Designing a nanobody against a DprA winged helix domain

A tryptophan on a short helix is the landmark of this site on the DprA winged helix domain-containing protein from Hydrogenophaga. Around it lie leucines, a methionine and a loop bearing two adjacent arginines. Every structure and outcome here is a computer prediction, with nothing measured.

Target sequence: MLYTKTPQAWSTLPHPDVLGREAHTVILMANGRRSLRELSLLIGSDVTDLAFELCESGYLQPAAPAAQEQLLNE

Starting nanobody: EVQLQASGGGFVQPGGSLRLSCAASGAKVRVDFAGWFRQAPGKEREFVSAIEDNGDDTHYYADSVKGRFTISRDNSKNTVYLQMNSLRAEDTATYYCAWEIDDDSGGEYIYWGQGTQVTVSS

Numbering runs sequentially along each chain, without an antibody scheme. At the start, the binder's Phe33, Phe47, Ala50, Glu52 and Tyr60 surround the target's Trp10, while its Asp32, Asp102 and Glu108 pair with the target's arginines. Each round makes its swaps on the best design so far.

1. Does D32Y make this a better or a worse binder? Neither: predicted binding stays comparable. In CDR1, Asp32 forms salt bridges with the target's Arg33 and Arg34. Tyrosine instead hydrogen-bonds to Arg34 and lies against it, perhaps offsetting both the lost charge and two lost CDR2 hydrogen bonds. The starting design stays.

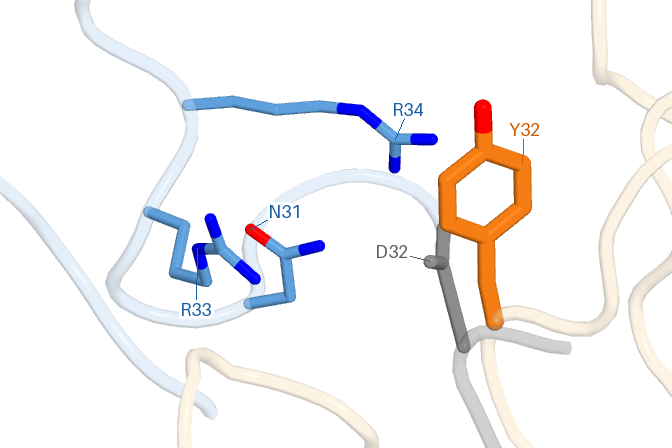
D32Y beside the target's Asn31, Arg33 and Arg34, with the old side chain gray, the new one orange and target residues blue. Only one of the repeated predictions is pictured each time, with dashes for its possible hydrogen bonds; some don't hold up in repeat predictions, and the text doesn't count them.

2. How do F33M and E100R alter the interaction? The model leaves it essentially unaltered. Phe33, in CDR1, touches the target's Trp10, Leu13 and Leu28, whereas methionine reaches only Trp10. In CDR3, Arg100 rests on the target's Leu28 as glutamate did, suggesting that this contact depends little on charge. Neither swap is kept.

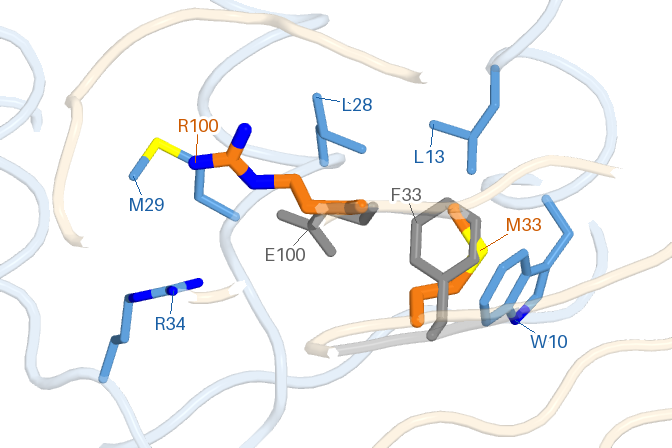
F33M and E100R with the target's Trp10, Leu13, Leu28, Met29 and Arg34.

3. With D102S and E108D, would you call the binder stronger or weaker? It is predicted to be much as before. In CDR3, Ser102 replaces a salt bridge to the target's Arg34 with a hydrogen bond. Asp108 retains glutamate's contacts with the target's Met29 and Arg34, so the arginine still has partners. The starting design remains.

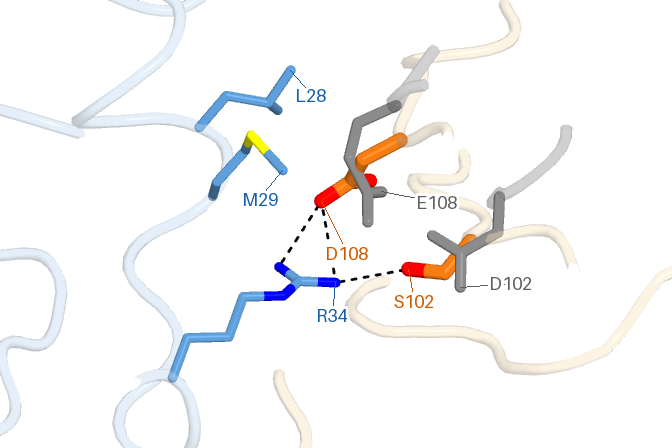
D102S and E108D near the target's Leu28, Met29 and Arg34.

4. What does F33R do to the interaction? It loosens it greatly in the prediction, and is dropped. The variant has no reliable placement on the target, so its contacts are unknown. A charged arginine probably suits the greasy patch of the target's Trp10, Leu13 and Leu28 far less than phenylalanine does.

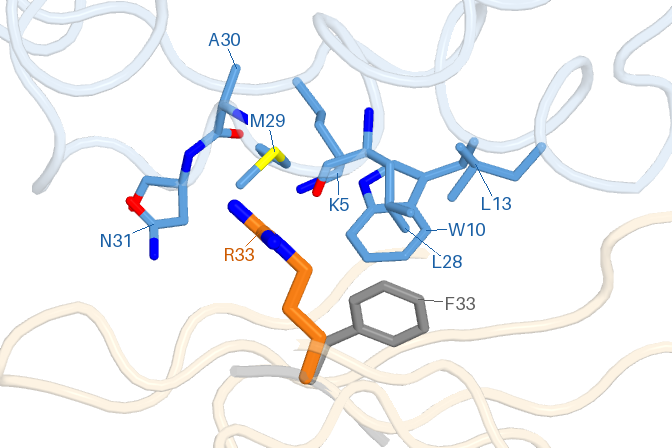
F33R laid onto the earlier design's pose, with target residues including Trp10, Leu13 and Leu28.

5. Would you estimate that F33M with I110Y strengthens, weakens or preserves binding? The pair weakens it sharply, by this estimate, and is discarded. The original residues both touch the target's Leu28, but the variant cannot be placed with confidence. Since Met33 was tolerated in round 2, suspicion falls on the bulky Tyr110 in CDR3, or on the combination.

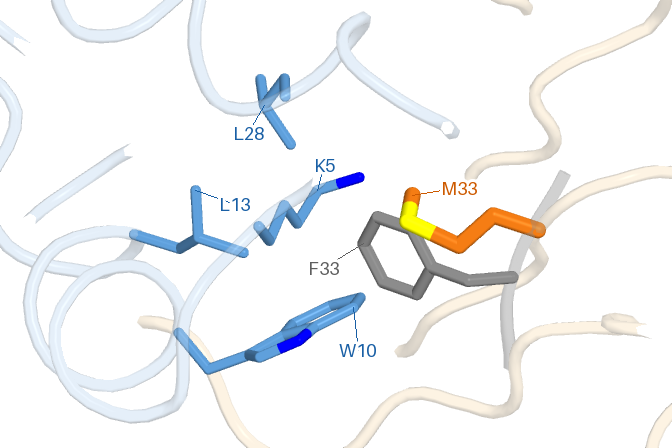
F33M with the target's Lys5, Trp10, Leu13 and Leu28.

6. Do F33Y and A50K make a better or a worse binder? A far worse one, the model predicts, so neither is kept. Phe33 and CDR2's Ala50 both touch the target's Trp10, and no trustworthy pose emerges once they change. An added hydroxyl or a long, charged lysine could disturb that nonpolar packing, but their effects cannot be separated.

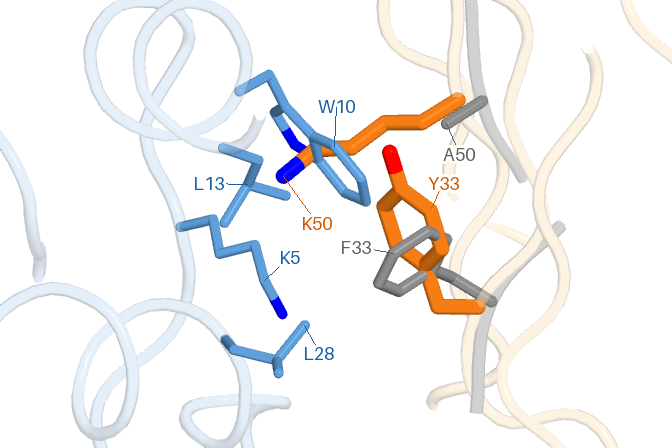
F33Y and A50K laid onto the earlier design's pose, with the target's Lys5, Trp10, Leu13 and Leu28.

7. How does F33V alter the interaction? The predicted interaction is diminished, and Phe33 stays. The variant's pose is uncertain. Valine is nonpolar, but is probably too short to span the target's Trp10, Leu13 and Leu28 as the ring does.

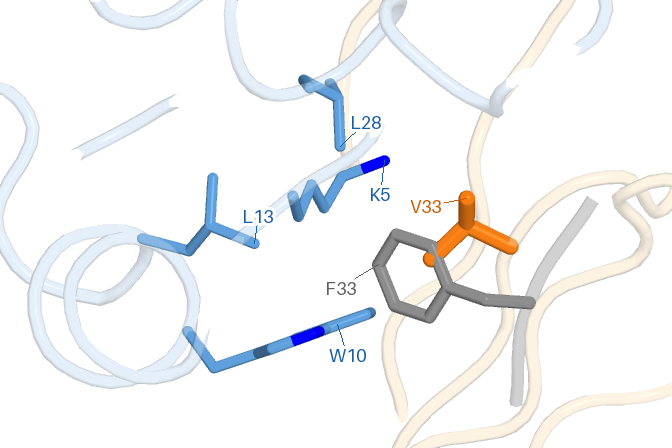
F33V with the target's Lys5, Trp10, Leu13 and Leu28.

8. If D32W were made, would the binder be stronger or weaker? Neither, according to the model. Tryptophan gives up aspartate's salt bridges and lies against the target's Asn31, Arg33 and Arg34, while the same CDR2 hydrogen bonds vanish as in round 1. Aromatic packing on arginine seems a roughly even trade here. Asp32 stays.

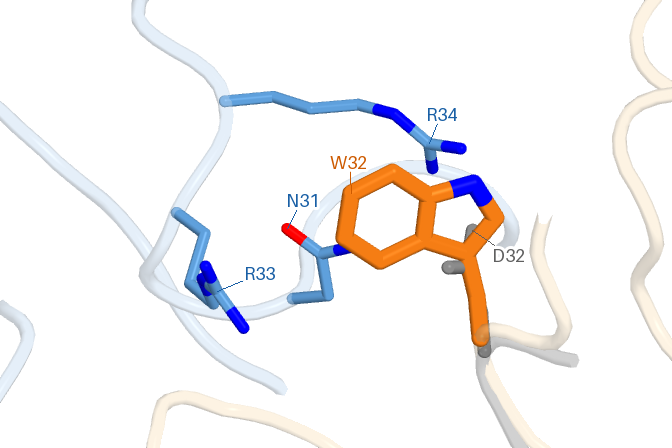
D32W beside the target's Asn31, Arg33 and Arg34.

9. What do D102E and E108S do to the interaction? They tighten it in the prediction, giving a new best design so far. The longer Glu102 keeps the salt bridge to the target's Arg34, while Ser108 loses its own but still touches the target's Met29. The binder's Tyr60 gains a hydrogen bond to the target's Thr4. One well-placed CDR3 acid may serve better than two, though neither swap can be credited alone.

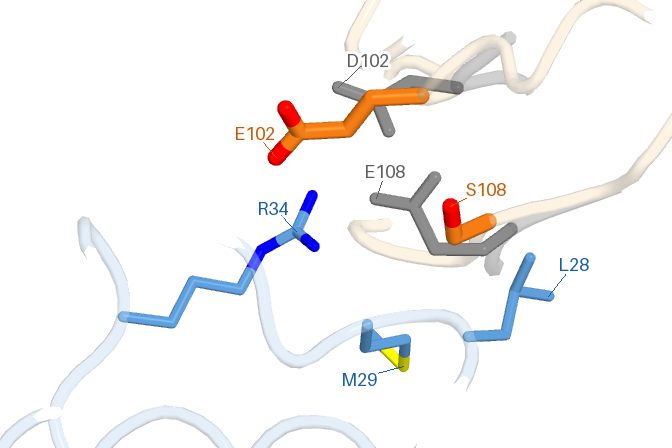
D102E and E108S near the target's Leu28, Met29 and Arg34.

10. Does I110L strengthen, weaken or preserve binding? It strengthens it, by this estimate, and is carried forward. Both side chains touch the target's Leu28, but leucine branches farther from the backbone and may let the surfaces settle closer. The binder's Phe37 now reaches the target's Leu13, and its Gly107 makes a backbone hydrogen bond with the target's Leu42, although hydrogen bonds to Thr4 are lost.

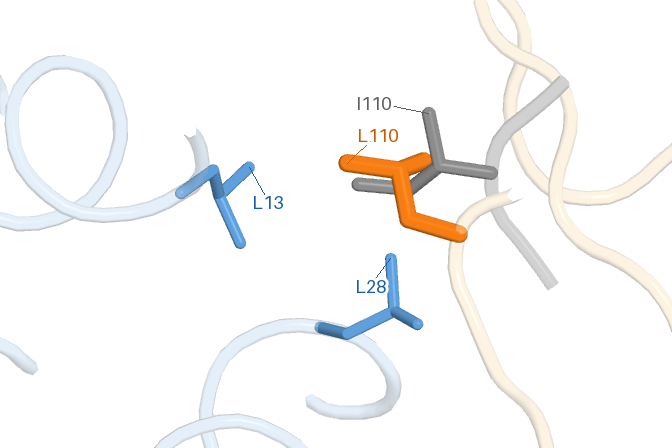
I110L against the target's Leu13 and Leu28.

11. Does E52Q give a better or a worse binder? A much worse one is predicted, so Glu52 stays. This CDR2 glutamate forms a salt bridge with the target's Lys5 and touches Asn31. Neutral glutamine instead hydrogen-bonds to the target's Thr4 and touches Trp10. The binder's Glu100 picks up Lys5, but its Asp32 loses the target's Arg34 and its Phe33 loses Leu28. The charge at 52 seems to hold the wider interface in register.

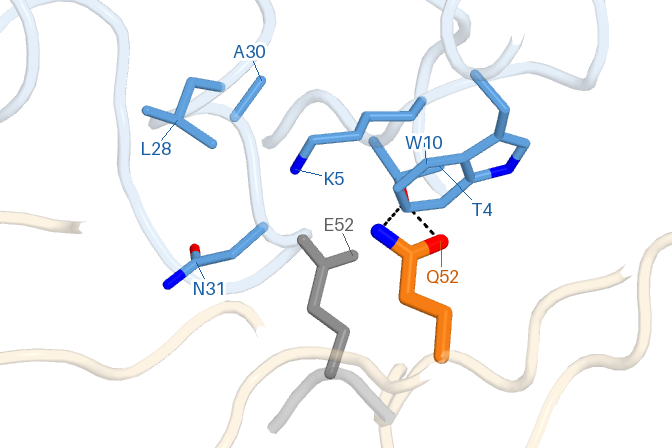
E52Q among target residues including Thr4, Lys5, Trp10 and Asn31.

12. How do G55D and L110Y alter the interaction? They greatly diminish it in the model, and both are dropped. Gly55 in CDR2 only grazes the target's Arg33, and Leu110 rests on the target's Leu28. The variant finds no dependable pose. As in round 5, tyrosine may be too bulky at 110, but losing a flexible glycine could also matter.

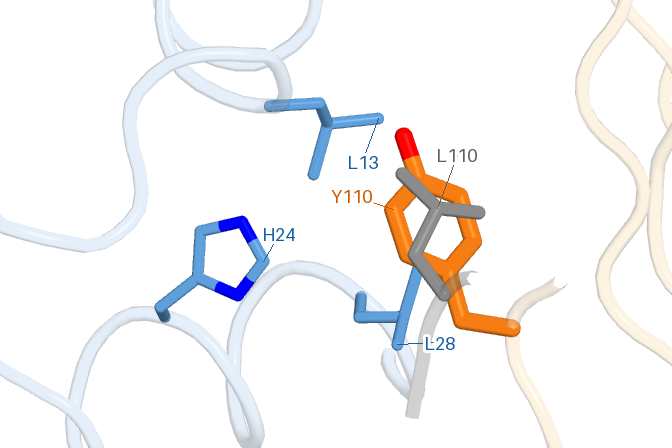
L110Y with the target's Leu13, His24 and Leu28.

13. With S108L, is the binder stronger or weaker? Weaker, by prediction, so Ser108 stays. Leucine keeps serine's contact with the target's Met29 and adds Arg34. However, the binder's Glu100 loses its salt bridge to that arginine, and its Gly107 loses the backbone bond to the target's Leu42. A greasy branch here may displace useful polar contacts.

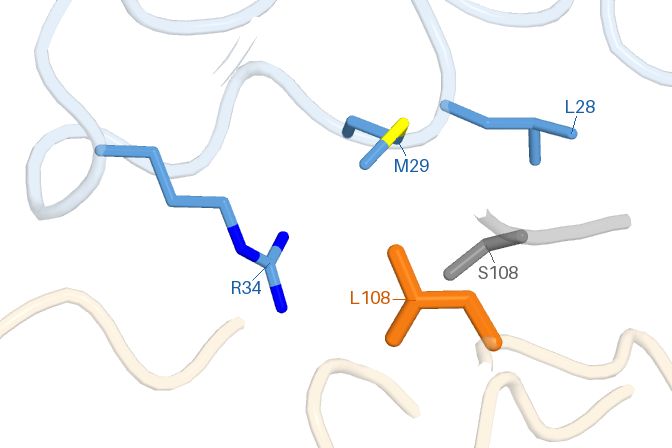
S108L near the target's Leu28, Met29 and Arg34.

14. What does G107L do to the interaction? It tightens the modelled interaction and joins the best design so far. In place of glycine's backbone bond to the target's Leu42, this CDR3 leucine nestles against Met29, Leu42 and Ile43. Covering that nonpolar surface probably helps. The binder's Glu102 also gains a salt bridge to the target's Arg34, and its Phe33 reaches Lys5.

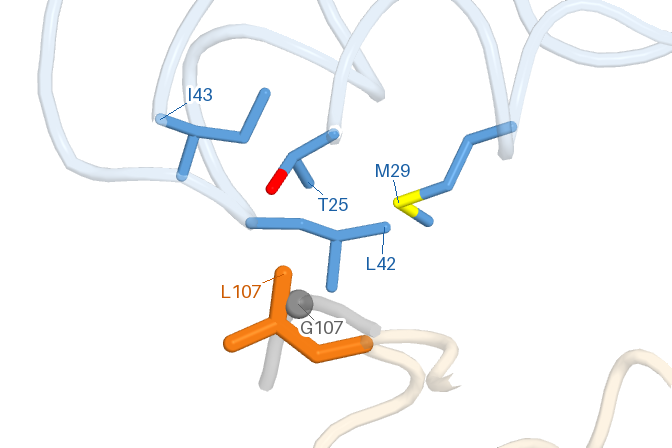
G107L with the target's Thr25, Met29, Leu42 and Ile43.

15. Do A50W and E52R strengthen, weaken or preserve binding? They weaken it severely, by this estimate, and are discarded. Trp50 touches the target's Trp10, as alanine did. Arg52 hydrogen-bonds to the backbone of the target's Asn31, but forfeits the Lys5 salt bridge and sits near the like-charged Arg33. Round 11 makes the lost acid a likely cause, though crowding at 50 may contribute.

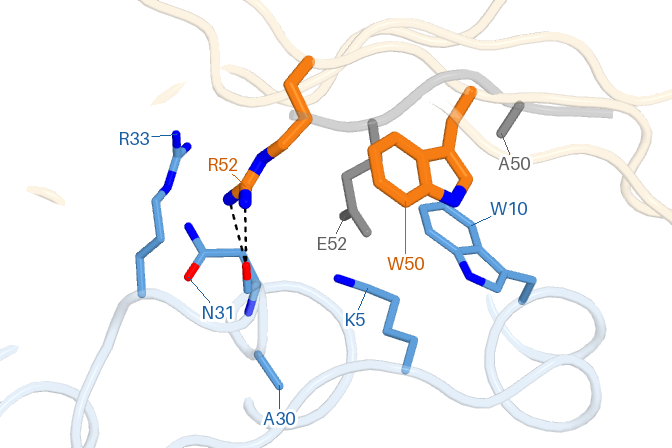
A50W and E52R among target residues including Lys5, Trp10, Asn31 and Arg33.

16. Does F33V make the present design a better or a worse binder? Far worse, the model predicts, and Phe33 stays. Phenylalanine touches the target's Lys5, Trp10, Leu13 and Leu28, while valine reaches only Trp10. The binder's Asp53 and Glu102 also lose their salt bridges to the target's arginines, suggesting that the ring steadies contacts beyond its own.

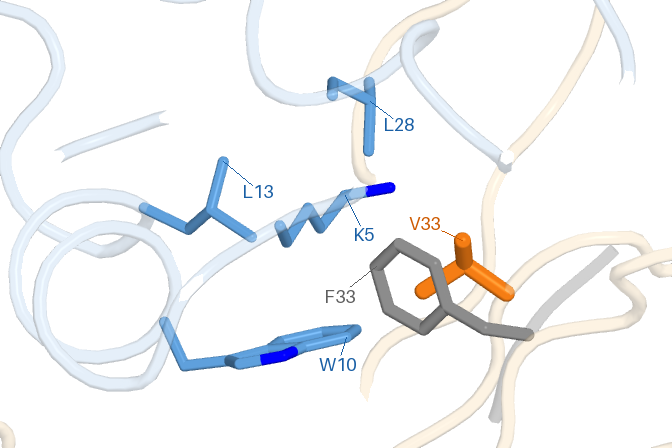
F33V in the updated design, with the target's Lys5, Trp10, Leu13 and Leu28.

17. How do D56G and L107R alter the interaction? They enhance it in the prediction, and both are kept. Position 56, in CDR2, makes no lasting target contact with either residue. Arg107 still touches the target's Met29 but gives up Leu42 and Ile43, while the binder's Phe37 gains the target's Trp10. These contacts do not explain the gain, and either swap could be responsible.

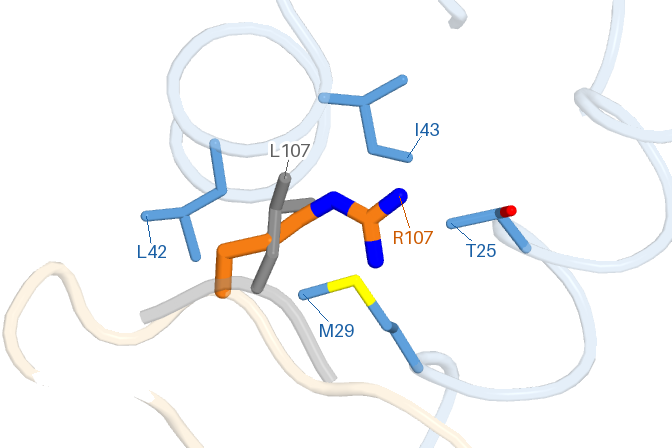
L107R with the target's Thr25, Met29, Leu42 and Ile43.

The best design overall differs from the start by D56G, D102E, G107R, E108S and I110L. It is predicted to bind far better, with a confidently modelled interface.

Final nanobody: EVQLQASGGGFVQPGGSLRLSCAASGAKVRVDFAGWFRQAPGKEREFVSAIEDNGGDTHYYADSVKGRFTISRDNSKNTVYLQMNSLRAEDTATYYCAWEIEDDSGRSYLYWGQGTQVTVSS

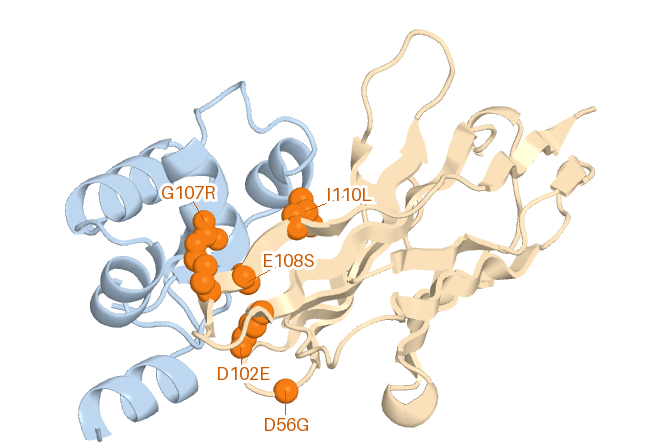
The whole final complex, with the target pale blue, the binder pale orange and side chains that differ from the start as orange spheres.

The predictions favor a nonpolar core on the target's Trp10, Leu13 and Leu28. The binder supplies it with phenylalanine at 33 and leucine at 110, supported by Phe37, Phe47, Ala50 and Tyr60. Around that core, they favor glutamate at 52 for the target's Lys5, and acids at 32, 53, 100 and 102 for its Arg33 and Arg34, although aromatics are tolerated at 32. Beside the target's Met29, the preferred designs have a small serine at binder position 108 and a longer side chain, leucine or arginine, at 107.

The predictions argue against valine or arginine at binder position 33, removing the negative charge at 52, and leucine at 108. Large residues at 50 and tyrosine at 110 also look risky, though they appear only in paired swaps.